The target is a bacterial anti-sigma factor antagonist, a member of a family of small proteins that help regulate transcription.

Target sequence: MELRTTLNDTEMTIALSGELNTLTSPKLAAEIAAHIERINSLIMDFKECDYVSSAGIRVLLSTFKTLKKKQGNMQLINIGENFKEVLDATGLDAVFGLI

The binder is a nanobody, with this starting sequence: QVQLVESGGGLVQAGGSLRLSCAASGLTSSIKLTAWFRRAPGKEREFVAAITVSDGRTYYADSVKGRFTISRDHAKNTVSLQMNSLRPEDTAVYYCAADDDNPGIGYSSELWYDYWGQGTRVTVSA

Modelled complex:
Amino acid sequence: MELRTTLNDTEMTIALSGELNTLTSPKLAAEIAAHIERINSLIMDFKECDYVSSAGIRVLLSTFKTLKKKQGNMQLINIGENFKEVLDATGLDAVFGLI
Amino acid sequence: QVQLVESGGGLVQAGGSLRLSCAASGLTSSIKLTAWFRRAPGKEREFVAAITVSDGRTYYADSVKGRFTISRDHAKNTVSLQMNSLRPEDTAVYYCAADDDNPGIGYSSELWYDYWGQGTRVTVSA
């Protein structure tokens, strides 16, 4: 899995390429942790990442809760069909503001 | 940071009642949402009930509405599940779960909850 991070002021964008699974989730968590204190907005771009496991979703939820506590926000964009199905099946699409 | 321990499981005949308890310890003042989930043999874990700390609002799975009651005891840092009119299909391991954040929505998703107990077994015989 590859990460491409772009930071503009307090807004960070992370583009994912590959799979977000149990083995790769710690890499994403570490990248977020390195920047979380100085950002208030995170955009996660899933254009090249359609497989997200429960471990990956838990990183996204942990990040969502952290940003919510400091009155920031988190957006998921370019969600593929497989990931959308997982979010719908787990009841988390509304949490991330996708419906 | 938070530890959850379930108790009150056991063997009961159909139509009977059991009361489960979930005791929280550690940084319990941060808990805003507590829920019960259950896992029947060979099945996925499913939502049973939830209660919010701030206003005591309760939520129930359709399969248990009218039979189960979730409640919270502020003084004891415990959440209880009163289970009445038990059926064989209620046979499961029951798990207590908790979270520091109340999402307003998403309370029925097991992925929301950061803290989990080890479970207590309930067997309902015909």
């Amino acid at each position: 899995m590859e990460l491409r991070t772009t930071l503009n002021d307090t807004e960070m964008t992370i583009a994912l390429s590959g799979e977000l699974n149990t083995l790769t989730s710690p890499k994403l968590a570490a990248e977020i942790a390195a920047h979380i204190e100085r950002i208030n907005s995170l955009i996660m771009d899933f254009k090249e990442c359609d497989y997200v496991s429960s471990a990956g979703i838990r990183v996204l939820l942990s990040t969502f809760k952290t940003l919510k506590k400091k009155q920031g926000n988190m957006q998921l964009i370019n969600i593929g069909e497989n990931f959308k199905e997982v979010l719908d099946a787990t009841g988390l699409d509304a949490v991330f503001g996708l419906i | 940071q938070v530890q959850l321990v379930e108790s009150g499981g056991g063997l009961v005949q159909a139509g009977g009642s059991l009361r489960l308890s979930c005791a929280a310890s550690g940084l319990t003042s941060s808990i805003k949402l507590t829920a019960w989930f259950r896992r029947a043999p060979g099945k996925e874990r499913e939502f049973v009930a939830a209660i919010t700390v701030s206003d005591g609002r309760t939520y129930y799975a359709d399969s248990v509405k009218g039979r189960f009651t979730i409640s919270r005891d502020h003084a004891k840092n415990t959440v209880s599940l009163q289970m009445n009119s038990l059926r064989p299909e209620d046979t499961a391991v029951y798990y207590c779960a908790a979270d520091d954040d109340n999402p307003g929505i998403g309370y029925s998703s097991e992925l929301w909850y950061d803290y989990w107990g080890q479970g207590t077994r309930v067997t309902v015989s015909a």

The site is mostly helical. The target's Ile57, Leu61, Phe64, Leu92, Ala94 and Val95 form a hydrophobic surface, accompanied by Ser54, Thr90, the loop residue Gly91 and the positively charged Arg58, Lys65, Lys68 and Lys69. The nanobody meets it through its third complementarity-determining loop, CDR3, where every swap below lies. Residues are numbered sequentially along each chain, not by an antibody convention. All structures and binding effects described here are inferred by computation rather than observed.

The first step is G106S. In the starting nanobody, Gly106 only grazes the target's Gly91 and Val95. The variant ranks better and becomes the parent sequence, the best design so far, on which further swaps are made and judged. Ser106 forms a hydrogen bond to the backbone of Gly91, while the binder's Leu111 loses a backbone hydrogen bond to Arg58. The new hydroxyl probably gives CDR3 an anchor that outweighs the loss.

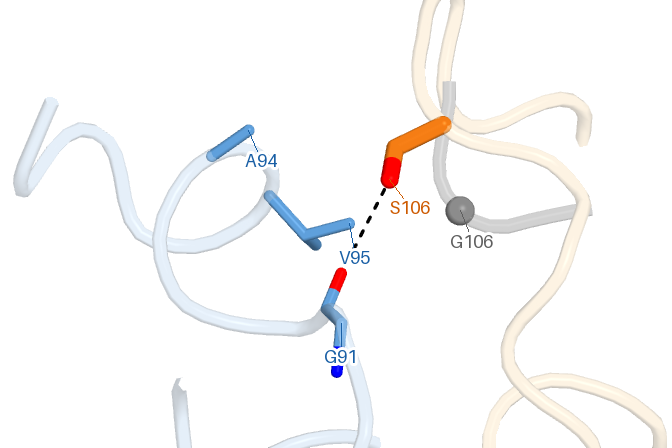
G106S beside target residues Gly91, Ala94 and Val95, with the old side chain in gray, the new one in orange and the target's residues in blue. In every panel, a dashed line is a polar contact in that particular model; the text counts only contacts that most of the models share.

The second step combines L111F and D114E. Leu111 rests against the target's Ile57, Arg58, Thr90 and Leu92, and the binder's Asp114 forms a salt bridge with Lys65. The pair scores below the parent sequence. Phe111 reaches Ser54 and keeps Arg58 and Thr90, but gives up Ile57 and Leu92. Glu114 finds no lasting partner, and the binder's Asn102 loses its backbone hydrogen bond to Lys68. Either poorer hydrophobic packing or the missing salt bridge could be responsible.

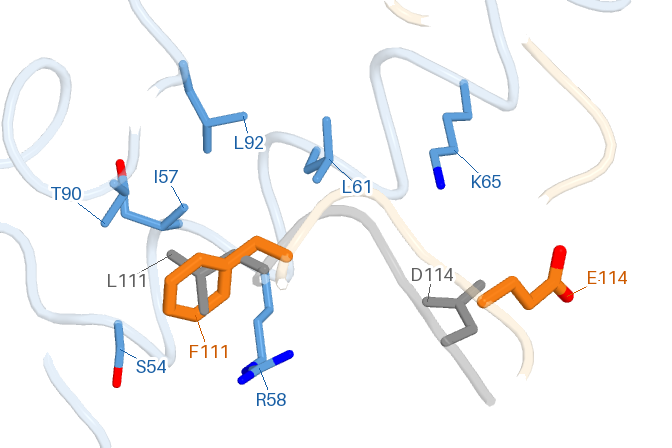
L111F and D114E, with target residues including Ile57, Arg58, Lys65 and Leu92.

Next, D100P replaces a binder aspartate that makes only glancing contact with the target's Lys69. The calculation strongly disfavors it and yields no reliable arrangement of the complex. So faint a contact does not explain the result. Proline restricts the backbone and lacks an amide hydrogen, so it may distort the loop.

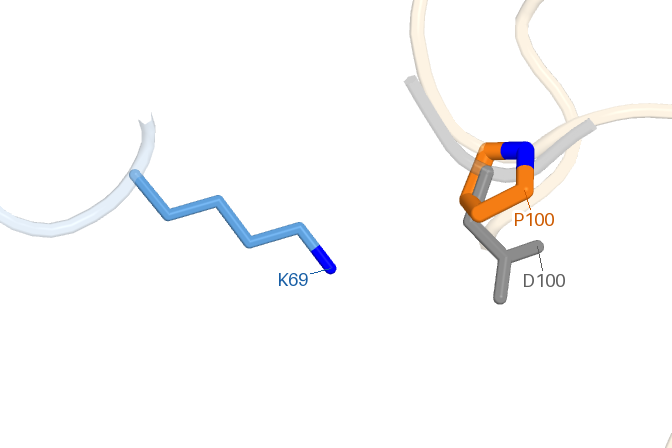
D100P near the target's Lys69.

In the fourth step, D101W accompanies L111K. The binder's Asp101 lies against Lys65 and forms a salt bridge with Lys68, while Leu111 covers the patch around Ile57 and Leu92. This variant ranks far worse, and its position on the target is uncertain. Lysine would bring positive charge close to Arg58, and tryptophan would trade an ion pair for bulk, but their effects cannot be separated.

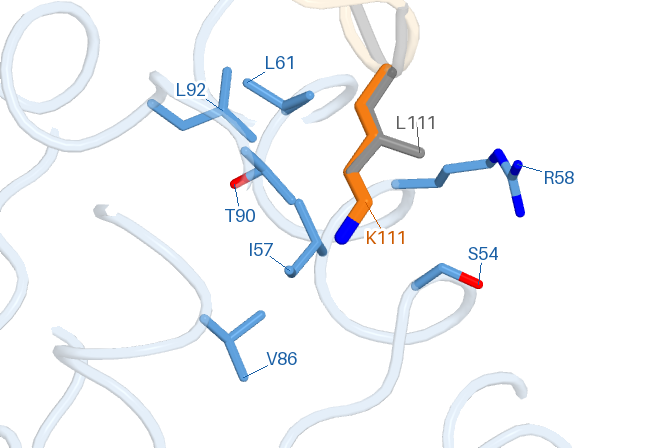
L111K laid onto the parent's pose, among target residues including Ile57, Arg58, Val86 and Leu92.

S109D alters a binder serine that hydrogen-bonds to the backbone of the target's Thr90 and sits against Leu92. It scores far below the parent sequence, with no dependable model of the complex. A serine hydroxyl can donate a hydrogen bond to a backbone carbonyl, whereas a carboxylate cannot, and a charge is probably costly to bury beside leucine.

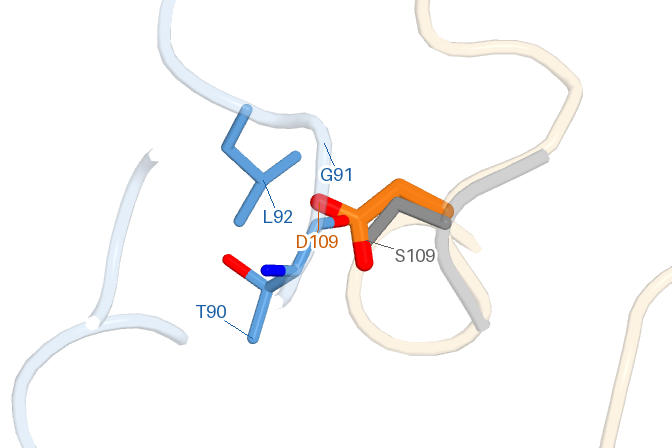
S109D overlaid on the parent's pose, with the target's Thr90, Gly91 and Leu92.

The sixth step, N102Q, lengthens the binder residue that makes a backbone hydrogen bond to the target's Lys68. The swap ranks worse. Gln102 merely brushes Lys68, although the binder's Asp100 gains a salt bridge with Lys69. Because the amide chemistry is unchanged, the extra methylene may shift the local shape of the loop.

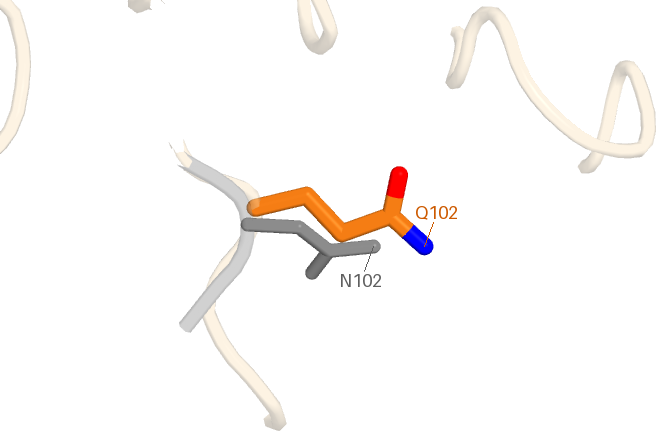
N102Q, with no target residue near enough to be drawn.

L111D puts an acid in place of the binder leucine that contacts Ile57, Arg58, Thr90 and Leu92. It is heavily disfavored, and the nanobody cannot be placed with confidence. Arg58 might seem a natural partner for aspartate, but any attraction is apparently too little to repay the loss of nonpolar packing.

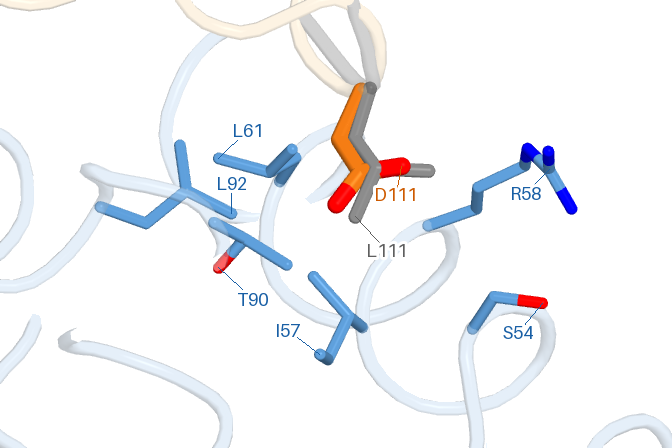
L111D laid onto the parent's pose, near the target's Ile57, Arg58, Thr90 and Leu92.

With D114Y, the binder aspartate paired with the target's Lys65 becomes aromatic. The design ranks far worse and has no well-defined bound position. Tyrosine removes the charge and adds bulk. Since glutamate also failed to keep the salt bridge in the second step, this position seems to suit a side chain that is both acidic and short.

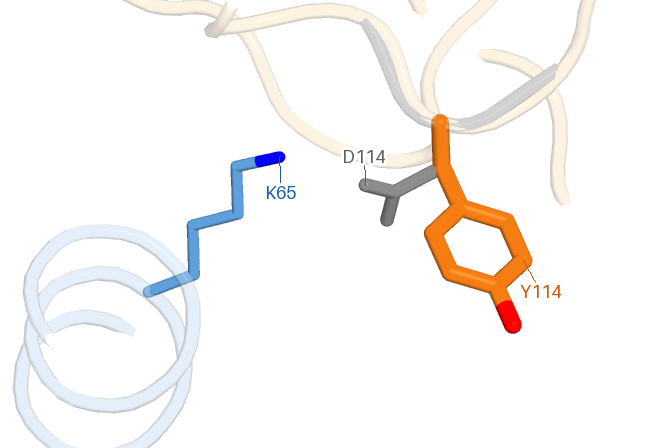
D114Y superimposed on the parent's pose, beside the target's Lys65.

The ninth step, S109Y, returns to the serine that engages the target's Thr90 backbone and Leu92. It scores below the parent sequence. Tyr109 spreads across Ile57, Leu61, Thr90 and Leu92 but lacks the hydrogen bond. Elsewhere in the binder, Asp100 gains a salt bridge with Lys69, Asn102 loses its bond to Lys68, and Trp112 loses contact with Val95. The ring appears to win hydrophobic contact at the expense of a polar anchor and the fit of its neighbors.

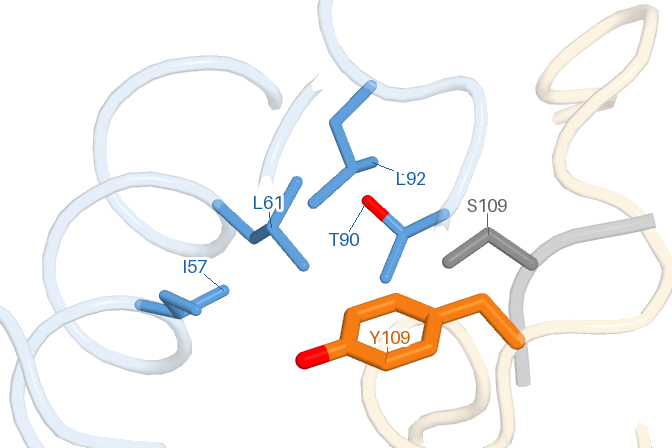
S109Y with the target's Ile57, Leu61, Thr90 and Leu92.

I105G and L111H are then made together. The binder's Ile105 leans on Ala94, and Leu111 occupies its patch between Ile57, Arg58, Thr90 and Leu92. The calculation disfavors the pair by a wide margin and settles on no trustworthy complex. Glycine removes a hydrophobic side chain and loosens the backbone, while histidine is more polar than leucine. Either or both could account for the drop.

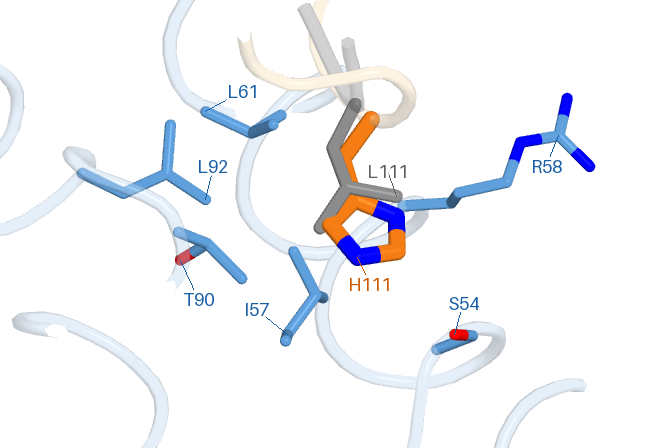
L111H among target residues including Ile57, Arg58, Thr90 and Leu92.

S109N places a neutral amide where the binder's serine meets the Thr90 backbone and Leu92. The variant ranks far worse, leaving its contacts unresolved. Charge alone is therefore unlikely to explain the aspartate result. Both asparagine and aspartate may miss serine's hydrogen-bond geometry without offering the packing that partly compensates in tyrosine.

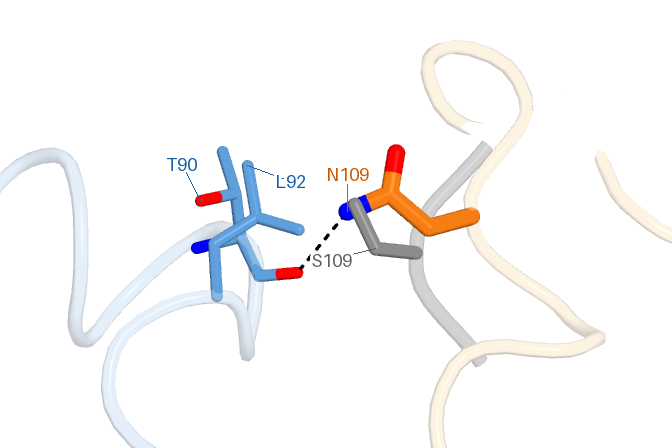
S109N beside the target's Thr90 and Leu92.

The twelfth step is W112N. The binder's Trp112 lies against Leu61, Phe64, Lys65 and Val95 and makes a backbone hydrogen bond to Lys65. This swap scores far below the parent sequence, and no convincing bound structure emerges. A small polar amide probably cannot cover the hydrophobic surface spanned by the indole ring.

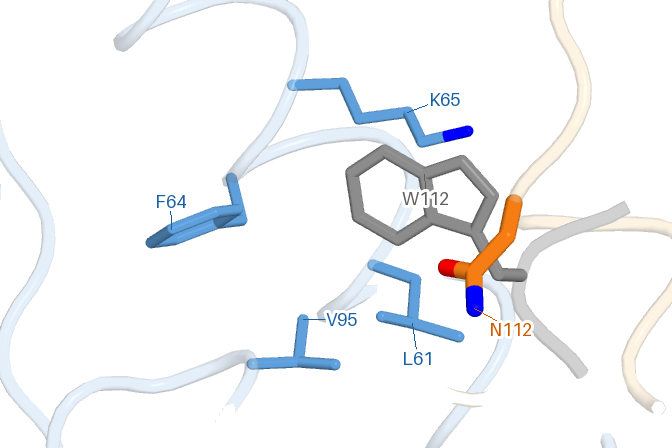
W112N with the target's Leu61, Phe64, Lys65 and Val95.

S106I replaces the serine introduced earlier, which hydrogen-bonds to the backbone of the target's Gly91. It is strongly disfavored, with no secure placement of the nanobody. The isoleucine side chain cannot make that bond, but glycine also lacked it and still gave a defined complex. Crowding by the bulky, branched side chain is thus a likely part of the penalty.

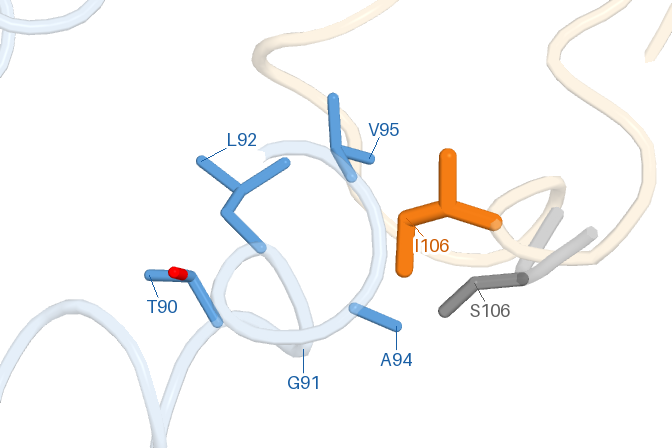
S106I near target residues including Gly91, Ala94 and Val95.

The following step joins D99W with W112Y. The binder's Asp99 forms a salt bridge with Lys65, which Trp112 also touches along with Leu61, Phe64 and Val95. Together the swaps rank far worse, and the resulting complex is too uncertain to interpret. Losing the acid and shrinking the aromatic ring are both plausible causes, so this step does not show whether Tyr112 alone would be tolerated.

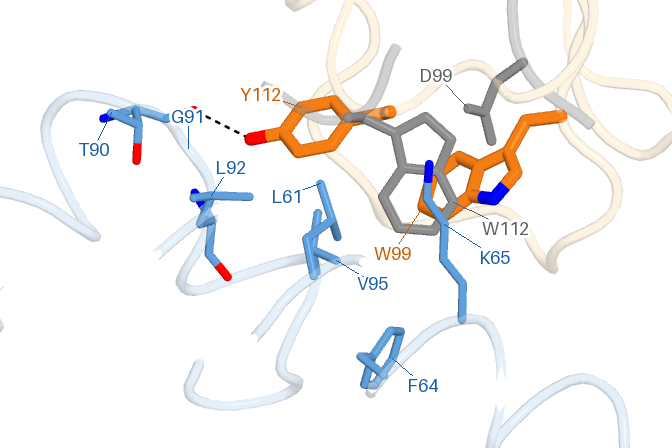
W112Y and D99W, with target residues including Leu61, Phe64, Lys65 and Val95.

The fifteenth step pairs D101Q with L111Y. In the parent sequence, Asp101 touches the target's Lys65 and forms a salt bridge with Lys68, and Leu111 contacts Ile57, Arg58, Thr90 and Leu92. The combination is favored by the calculation, and both swaps join Ser106 in a new parent sequence. Gln101 hydrogen-bonds to the backbone of Lys65 and lies along Lys65 and Lys69. Tyr111 meets Ser54, Arg58 and Thr90, as phenylalanine did. The binder also gains a salt bridge from Asp100 to Lys69 and a contact from Ser109 to Gly91. The new polar interactions may drive the gain, though this comparison cannot assign it to either swap.

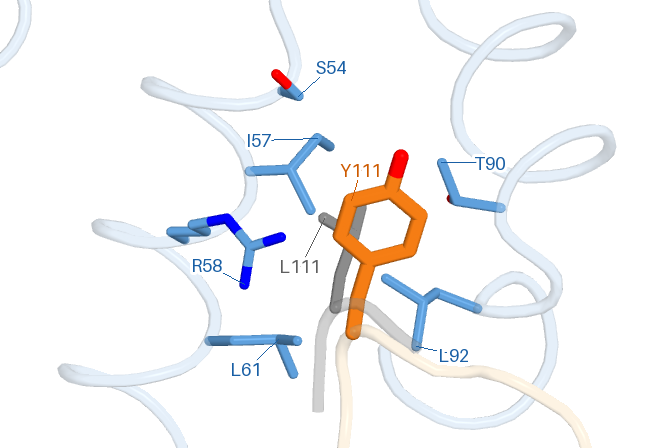
L111Y among target residues including Ser54, Arg58 and Thr90.

Y111A then trims the binder's tyrosine, which rests on Ser54, Arg58 and Thr90, to a methyl group. The design scores far below the new parent sequence and gives no reliable binding geometry. Alanine is nonpolar, but it is presumably too small to fill this part of the interface.

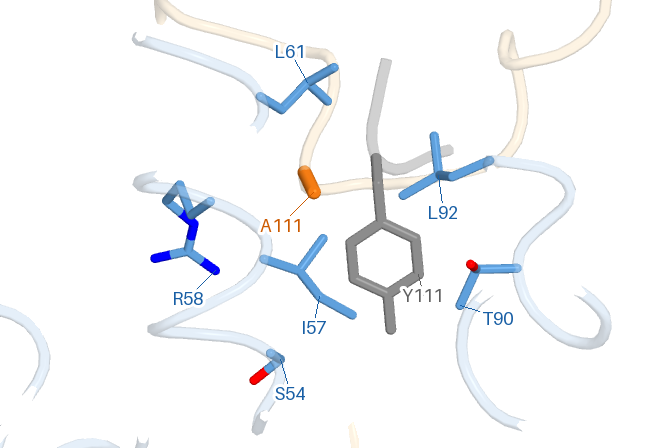
Y111A near the target's Ser54, Ile57, Arg58 and Thr90.

Y111N offers the same target residues, Ser54, Arg58 and Thr90, an amide in place of the ring. It ranks far worse, and its bound position is again unclear. Asparagine is close to leucine in shape, so this result and that of L111D suggest that the position needs nonpolar surface as well as size.

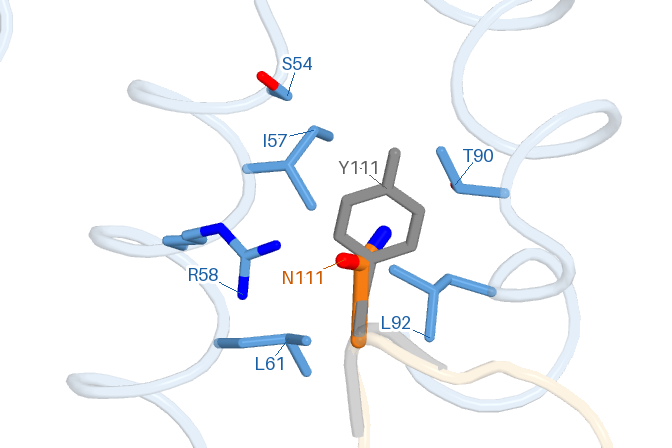
Y111N laid onto the parent's pose, with target residues including Ser54, Arg58, Thr90 and Leu92.

Y111L exchanges the tyrosine lying on Ser54, Arg58 and Thr90 for the original leucine, with Gln101 retained. The variant scores above the parent sequence and replaces it. Leu111 keeps those partners and adds Ile57 and Leu92, while the binder's Ser109 loses its contact with Gly91. The branched aliphatic side chain seems to fit this patch more closely than a flat ring. The design now differs from that of the first step only by D101Q, so the gain in the fifteenth step can be traced to glutamine.

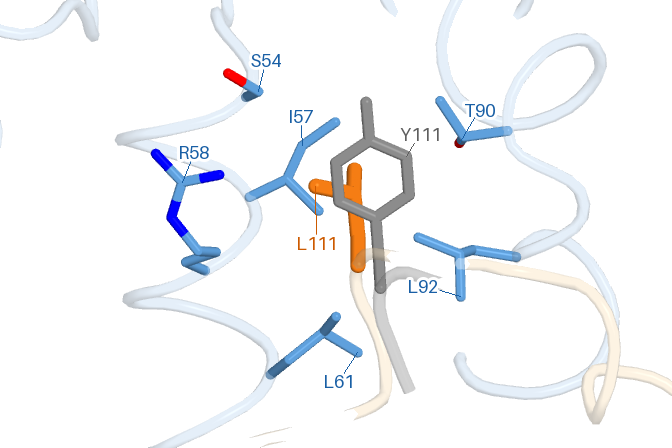
Y111L among the target's Ser54, Ile57, Arg58, Thr90 and Leu92.

This design, carrying G106S and D101Q, is the best of the series. It ranks far better than the start, and its interface is predicted with moderate confidence.

Final sequence: QVQLVESGGGLVQAGGSLRLSCAASGLTSSIKLTAWFRRAPGKEREFVAAITVSDGRTYYADSVKGRFTISRDHAKNTVSLQMNSLRPEDTAVYYCAADDQNPGISYSSELWYDYWGQGTRVTVSA

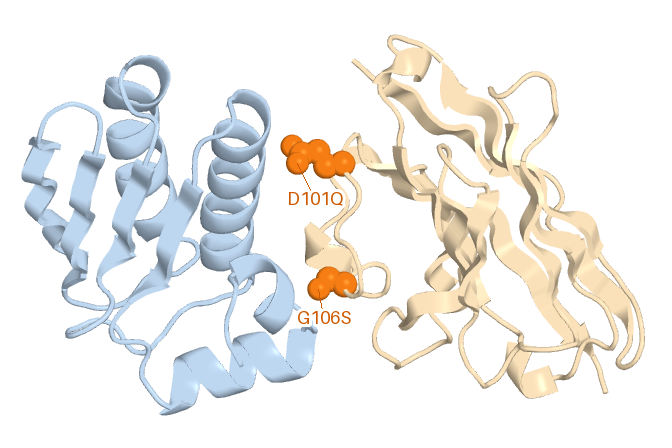
The whole final complex, with the target in pale blue, the binder in pale orange and the side chains changed by G106S and D101Q as orange spheres.

Against this target, the predictions favor a CDR3 with a hydrophobic center. The binder's Leu111 fits the patch around Ile57 and Leu92, and the large ring of Trp112 covers Leu61, Phe64 and Val95, with Ile105 adding contact at Ala94. Around them, neutral polar residues hold the target's backbone: Ser106 at Gly91, Ser109 at Thr90 and Gln101 at Lys65. Short acids complement the basic edge, with the binder's Asp99 and Asp114 pairing with Lys65, and Asp100 with Lys69. Not every salt bridge is worth keeping, however, since glutamine outranks aspartate at position 101.

The predictions disfavor small, strongly polar or charged residues at binder position 111, where even tyrosine ranks below leucine. They also count against a small polar residue at 112, larger side chains at 106 or 109, a longer amide at 102, proline at 100 and an aromatic ring in place of the acid at 114.